User: The target is an acetyltransferase from Streptosporangiales.

Target sequence: MSPSPDVVVGAGDLAARYHAEIRHLYDEVFLRPPFLFQDGAAEAHEAELLRLRADATFTVAVGSAGARIAGFAYGHRLPVDHRWWGRFPTPLDEELTREWEGRTFAVVDLAVRPGLRRRGWATRLLGALLASRDEERAVLSVQPDATAAHALYLRTGWRLVGRKGPIPGTVPPYWDIYLRELPPPRR

Starting minibinder: MDENKIEVHEIVDSASNPDRIIIKLERDGYDAILVAPKDWRDLTDDEIYEKSIDKGYHFFLRFS

In silico complex, binder last:
Amino acid sequence: MSPSPDVVVGAGDLAARYHAEIRHLYDEVFLRPPFLFQDGAAEAHEAELLRLRADATFTVAVGSAGARIAGFAYGHRLPVDHRWWGRFPTPLDEELTREWEGRTFAVVDLAVRPGLRRRGWATRLLGALLASRDEERAVLSVQPDATAAHALYLRTGWRLVGRKGPIPGTVPPYWDIYLRELPPPRR
Amino acid sequence: MDENKIEVHEIVDSASNPDRIIIKLERDGYDAILVAPKDWRDLTDDEIYEKSIDKGYHFFLRFS
Repeated sequence: MSPSPDVVVGAGDLAARYHAEIRHLYDEVFLRPPFLFQDGAAEAHEAELLRLRADATFTVAVGSAGARIAGFAYGHRLPVDHRWWGRFPTPLDEELTREWEGRTFAVVDLAVRPGLRRRGWATRLLGALLASRDEERAVLSVQPDATAAHALYLRTGWRLVGRKGPIPGTVPPYWDIYLRELPPPRR
Repeated sequence: MDENKIEVHEIVDSASNPDRIIIKLERDGYDAILVAPKDWRDLTDDEIYEKSIDKGYHFFLRFS
């Protein structure tokens, strides 16, 4: 087994340090098939990353392989009044969708350099990110055609809870929603 | 459901493209982003929606 490359976990200042590499890798991974994208997607991602890294609950994991990052994963605590659970065609149980402070961590983006896929990076990045958190559960969304991402989530303990959409005029109009229970924090 | 209605919550300048703004909005219960020319800043919510449809702009769904 090869040695694990470095994975570091931090807050918004770590993401600021890696901002250009995160931006570049995001575009390399998500602004191409199988992902649906439109003009403005790079600007939208940058605006959201800047907002998220100013959030006191923001956390990022960065993996390095040589002089370049191998990947990243980041998220934040889901705000209680967030509309995360809206627009499911079949209503979800209230016990699933009810939010309170500290219940849910939302994983916003996870990306691995295309040449370094299938080497455990996504699993290690996601694991490092979630191990730093004390929420009861995590959620994420994924585009329907991102088959490799779906397979990763299913084999790493996430369950599909439903498909959000359609949301007319959006890119993409549908998102598949996954949830994973997190272990209780250590005493 | 009024899919022809938006509520703008915040407008910020694009960090990487000085000719564009980021319009953070709600549409039909969803948070979304519209990336638009900076001269849209003074438009009303209805004007932004109508112009986005007319000019073929797309909304980017925000996931927290």

All structures and binding effects discussed here are computed predictions, and none has been measured.

In the first trial, what do H58N and F60Y do in the binder's C-terminal loop?

Reply: Predicted binding is weaker. Both new residues hydrogen-bond to the target's Gln38, but Tyr60 loses the packing Phe60 had against Gln38 and Gly40. A snug nonpolar fit may matter more here, though the mutations cannot be judged separately.

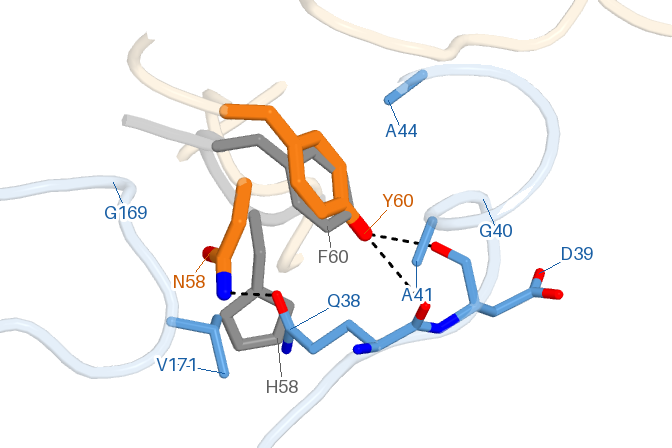
F60Y and H58N near target Gln38, Gly40 and Ala44, with old side chains gray, new ones orange and target residues blue. Throughout, dashed lines are the polar contacts of just the one model drawn; a bond that most other predictions lack is treated as absent in the text.

User: What about R20Y, in the first strand?

Reply: Predicted affinity decreases sharply. Arg20 forms salt bridges with the target's Asp39 and Glu43, whereas the tyrosine variant cannot be placed reliably. This acidic patch probably needs a positive partner.

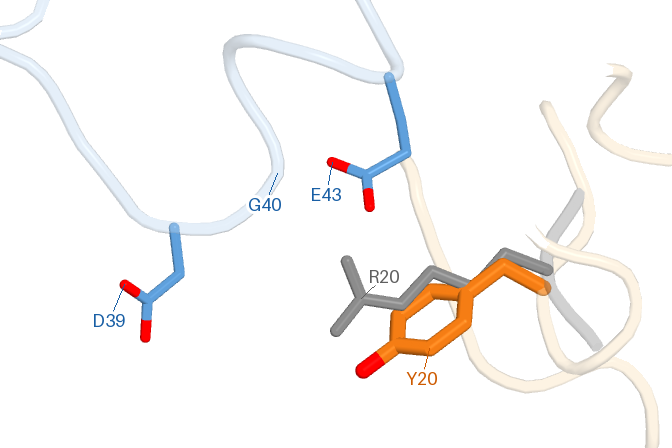
R20Y beside target Asp39 and Glu43.

User: And S64L, at the C-terminus?

Reply: It ranks about the same. Ser64 rests against the target's His76 and makes a backbone hydrogen bond to His82, while leucine only grazes Val107, Val108 and Ser141. The serine's contacts seem dispensable.

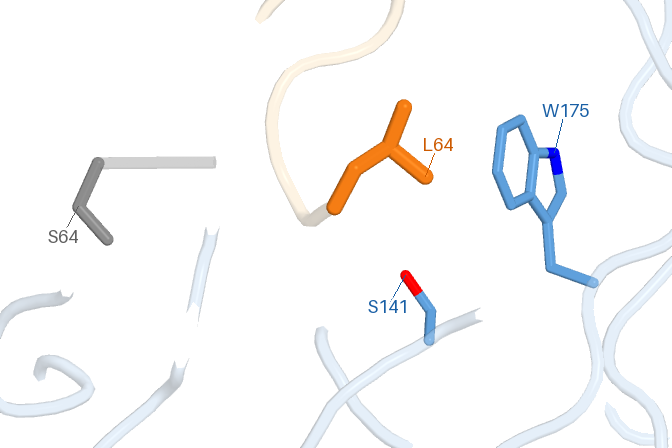
S64L near target Ser141 and Trp175, with the old binder overlaid on the new pose.

User: How do D42G and H58V fare together?

Reply: Predicted binding is essentially unchanged. Binder position 42 has no lasting target contact either way. Val58 keeps the histidine's contact with target Gln38 and loses Val171, at no apparent cost.

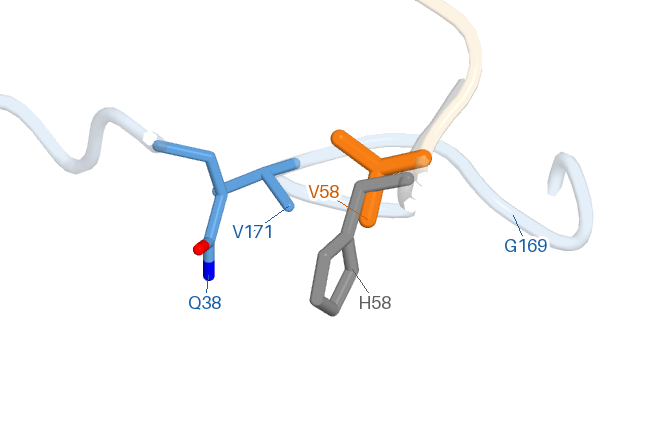
H58V near target Gln38 and Val171.

User: What happens with F59K and R62N?

Reply: The pair is predicted to diminish binding. Phe59 loses its packing and backbone hydrogen bond with the target's Gly169, and Arg62 its salt bridge to Glu48. Neither replacement engages the target, and the binder shifts, giving up further polar contacts. Either mutation could be responsible.

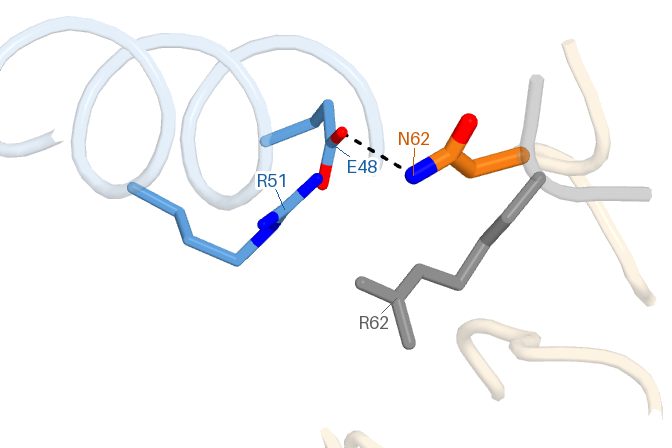
R62N beside target Glu48 and Arg51.

User: What comes of E26F with F63W?

Reply: Predicted affinity holds about level. Phe26 gives up the glutamate's salt bridge to target Arg83. Trp63 stays against the target's Trp84, Lys164 and Trp175, as Phe63 did, and trades Ser141 for Ile167 and a backbone hydrogen bond to His82. The larger ring seems to fit, although a gain could be masking a loss.

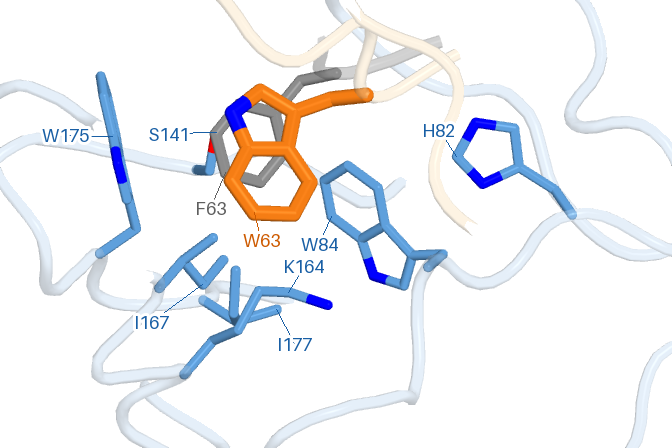
F63W among target Trp84, Lys164 and Trp175.

User: And D31E with F63S?

Reply: The ranking hardly moves. Neither acid at binder position 31 has a persistent contact. Ser63 abandons the ring's partners and touches target Val108 instead, suggesting that aromatic packing here is not essential.

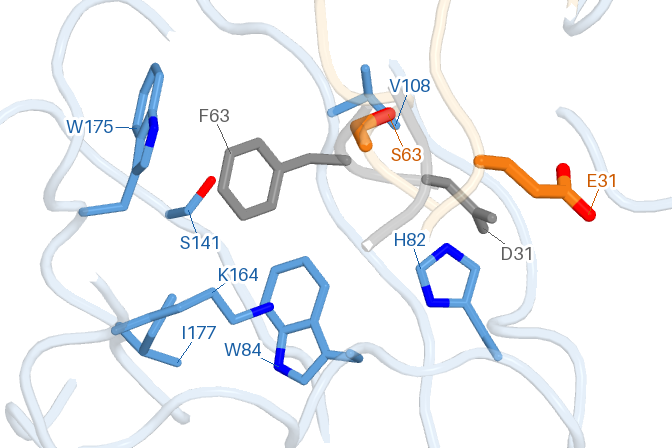
F63S and D31E, with target Trp84, Val108 and Trp175.

User: What do H58K and F63P do?

Reply: Predicted binding is stronger, and this becomes the current lead. Lys58 keeps the histidine's partners, target Gln38 and Val171, adding Gly169, Thr170 and a backbone hydrogen bond to Gln38. Pro63 only brushes the area around target Trp84, while binder Phe60 and Ser64 gain contacts. Lysine's long chain may suit the target loop, but proline could also help by reshaping the tail.

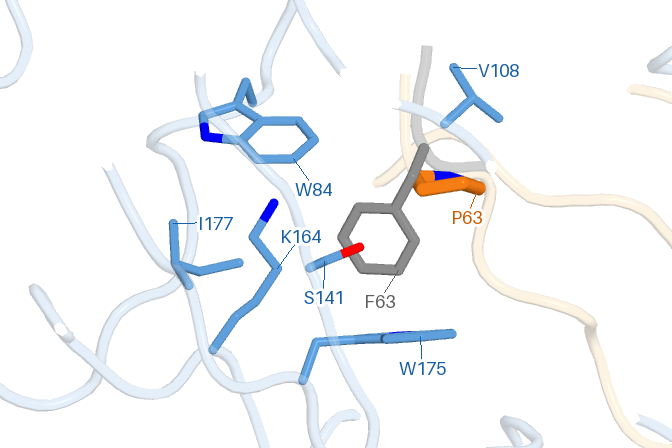
F63P near target Trp84, Ser141 and Trp175.

User: On that lead, how do R20Y and V35I fare?

Reply: The design ranks far lower. Arg20 had paired with target Asp39 and Glu43, and Val35 lay against Gly40, Glu43 and Ala44; now no dependable binding arrangement emerges. Since R20Y did the same alone, losing the arginine is the likely cause.

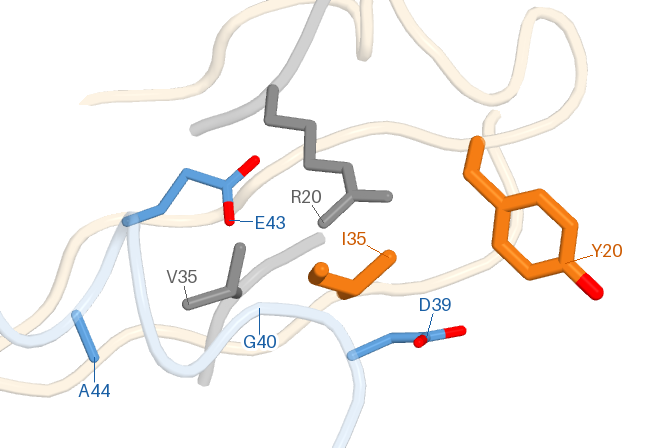
V35I and R20Y by target Asp39, Glu43 and Ala44.

User: What about the loop mutations N17E and D28Q?

Reply: Predicted affinity decreases steeply. Asn17 hydrogen-bonds to the target's Glu43, whereas Glu17 brings a like charge beside it. Neutral Gln28 loses the aspartate's salt bridge to target Arg87. Binder Ala15 and Ser16 also let go of target Glu46. Both mutations worsen the charge match, a plausible explanation, though their shares are unknown.

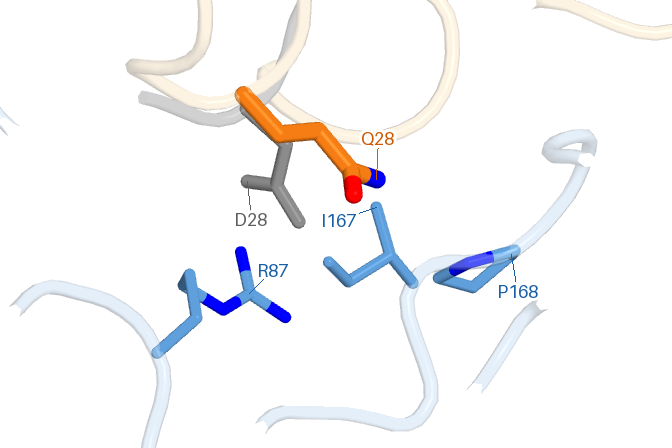
D28Q near target Arg87, Ile167 and Pro168.

User: What is the effect of A32L and P63F?

Reply: They are predicted to boost binding, and both pass into the current lead. Leu32, in the second strand, just reaches target Thr170, where alanine had no regular contact. Restored Phe63 nestles against target Trp84, Ser141 and Trp175 more fully than proline did. Either could contribute, and the gain suggests proline was not needed alongside Lys58.

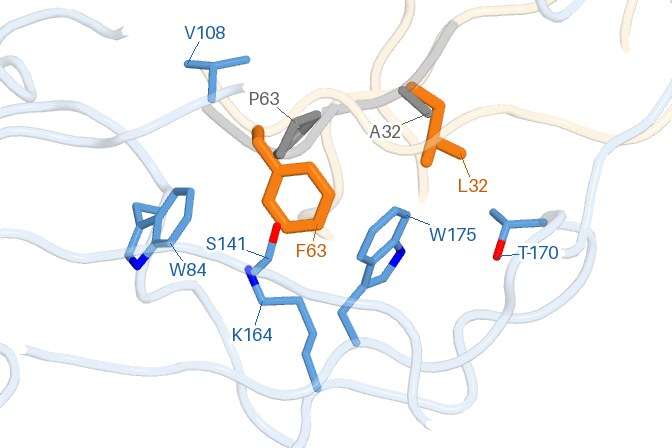
P63F and A32L, with target Trp84, Thr170 and Trp175.

User: And K55E, in the binder's helix?

Reply: Predicted binding stays much the same. Neither residue holds a contact with the target, which probably explains why the charge reversal is tolerated.

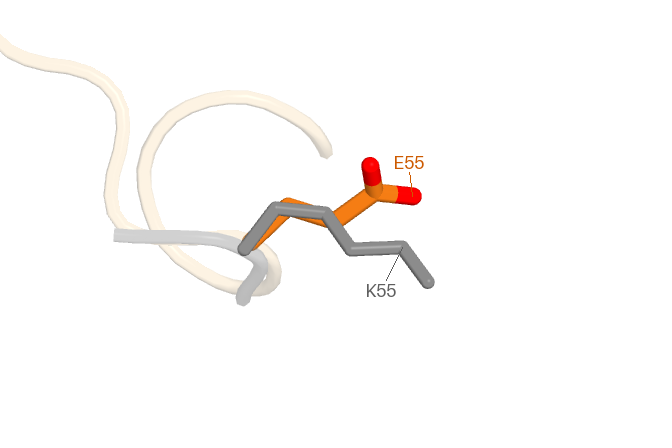
K55E, with no target residue close enough to draw.

User: How do R27K and V35I turn out?

Reply: Predicted binding is weaker. Arg27 hydrogen-bonds to the backbone of target Pro168, which the shorter lysine fails to do. Ile35 keeps valine's partners, target Gly40, Glu43 and Ala44, but binder Ala15 slips off target Glu46. The lost hydrogen bond is a reasonable suspect, though isoleucine's extra bulk may also count.

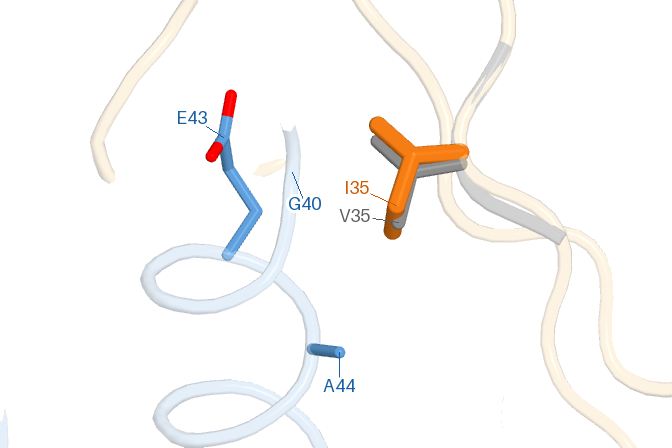
V35I against target Gly40, Glu43 and Ala44.

User: What does K24P do in the first strand?

Reply: Predicted affinity increases, making this the current lead. Lys24 forms a salt bridge with the target's Glu48 but also sits near the positive Arg51. Proline contacts neither, and binder Arg62 now settles against Arg51. Relieving repulsion may outweigh the lost bridge, or proline may favorably constrain the backbone.

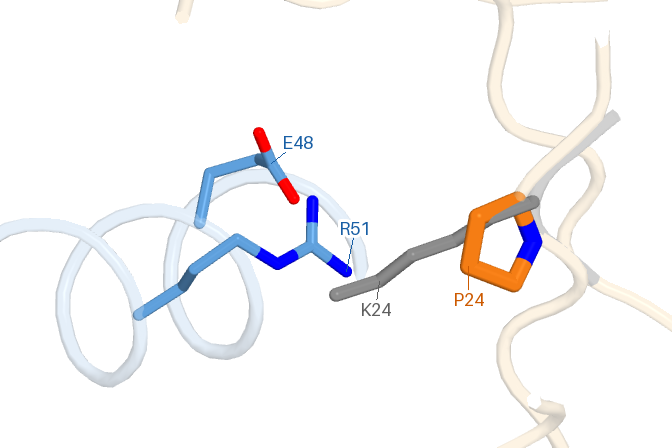
K24P near target Glu48 and Arg51.

User: And F63Y?

Reply: It ranks about level with the current lead. Phe63 lies against the target's Ser141 and Trp175, while tyrosine moves to Glu48 and Val108 and hydrogen-bonds to the target's Tyr26. One set of contacts appears to substitute for the other.

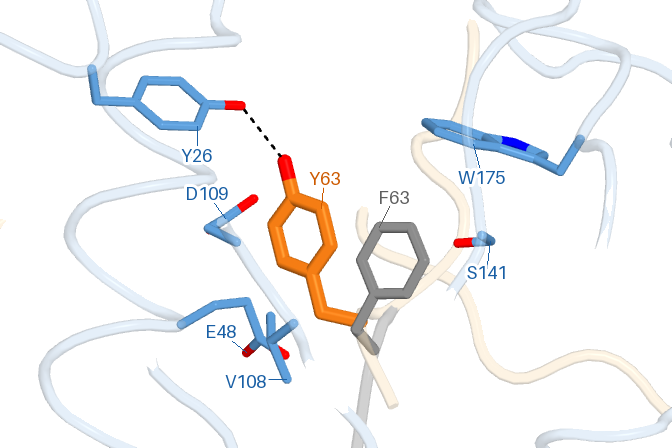
F63Y among target Tyr26, Glu48, Val108 and Trp175.

User: What happens with K58M and F60N?

Reply: This design ranks lower. Met58 retains lysine's contacts with target Gly169 and Val171, adding Thr170 and a backbone hydrogen bond to Gln38. Asn60 also hydrogen-bonds to Gln38, but loses the ring's fit against Gln38, Gly40, Ala41 and Ala44. As in the F60Y trial, polar contact may be a poor substitute for packing, though neither mutation is isolated.

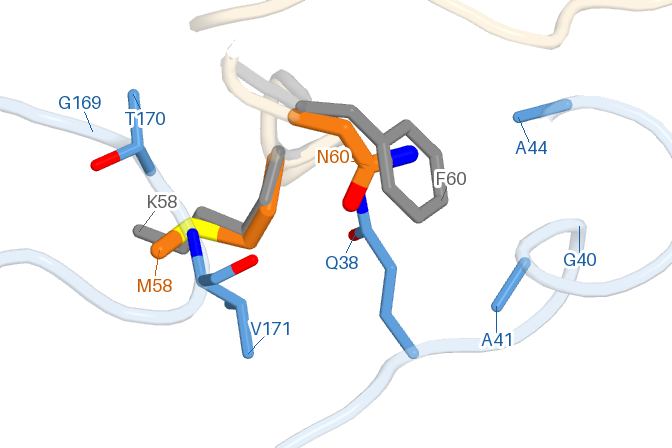
F60N and K58M near target Gln38, Ala44 and Val171.

User: What about I33L, in the second strand?

Reply: Predicted affinity shows no clear change. Leucine leans on target Glu48 just as isoleucine does, although binder Arg62 loses its packing there. Either aliphatic shape seems adequate.

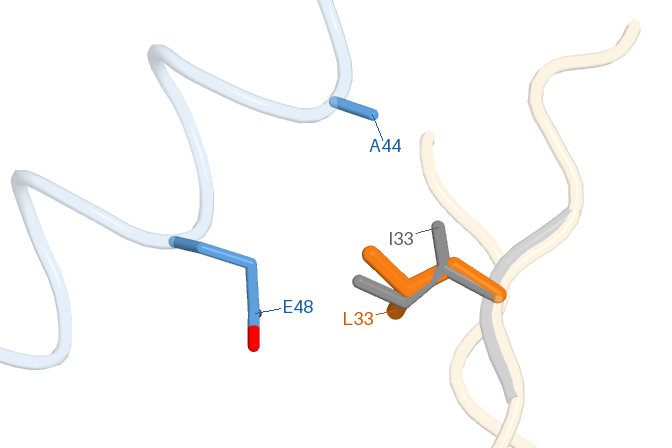
I33L beside target Ala44 and Glu48.

User: Which design is best overall, and what does this target want?

Reply: The best carries K24P, A32L and H58K, and its predicted binding is far stronger than the starting design's, with a confidently modelled interface.

Final sequence: MDENKIEVHEIVDSASNPDRIIIPLERDGYDLILVAPKDWRDLTDDEIYEKSIDKGYKFFLRFS

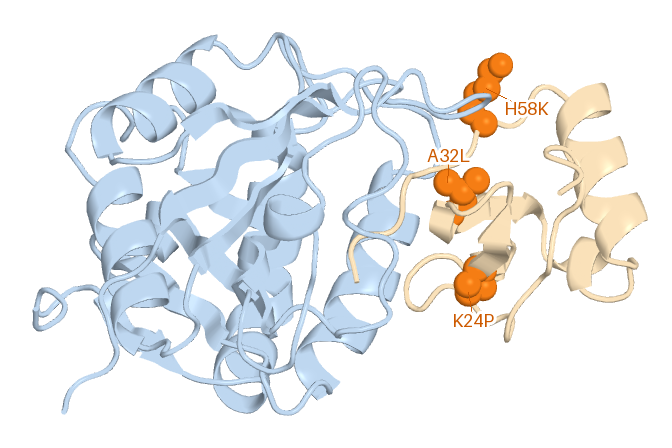
The final complex, with the target pale blue, the binder pale orange and the changed side chains as orange spheres.

The predictions favor matching the target's charges. The clearest case is binder Arg20 against target Asp39 and Glu43. Paired mutations also support a neutral hydrogen-bonding residue at binder position 17 facing Glu43, an acid at 28 facing Arg87, and arginines at 27 and 62 for the Pro168 backbone and Glu48. At 24, near target Glu48 and Arg51, proline is preferred to lysine.

For packing, they favor binder Phe60 and Val35 against the small residues Gly40 and Ala44 on the target's helix. Lys58 and the backbone of Phe59 hold the target loop from Gly169 to Val171, with Leu32 a possible helper. Binder position 63 accepts varied side chains, and 33, 55 and 64 tolerate the substitutions tried.

The predictions argue most firmly against replacing Arg20 with tyrosine and, with less certainty about the individual mutations, against placing an acid beside target Glu43, neutralizing binder Asp28, or trading Phe60's packing for a hydrogen bond.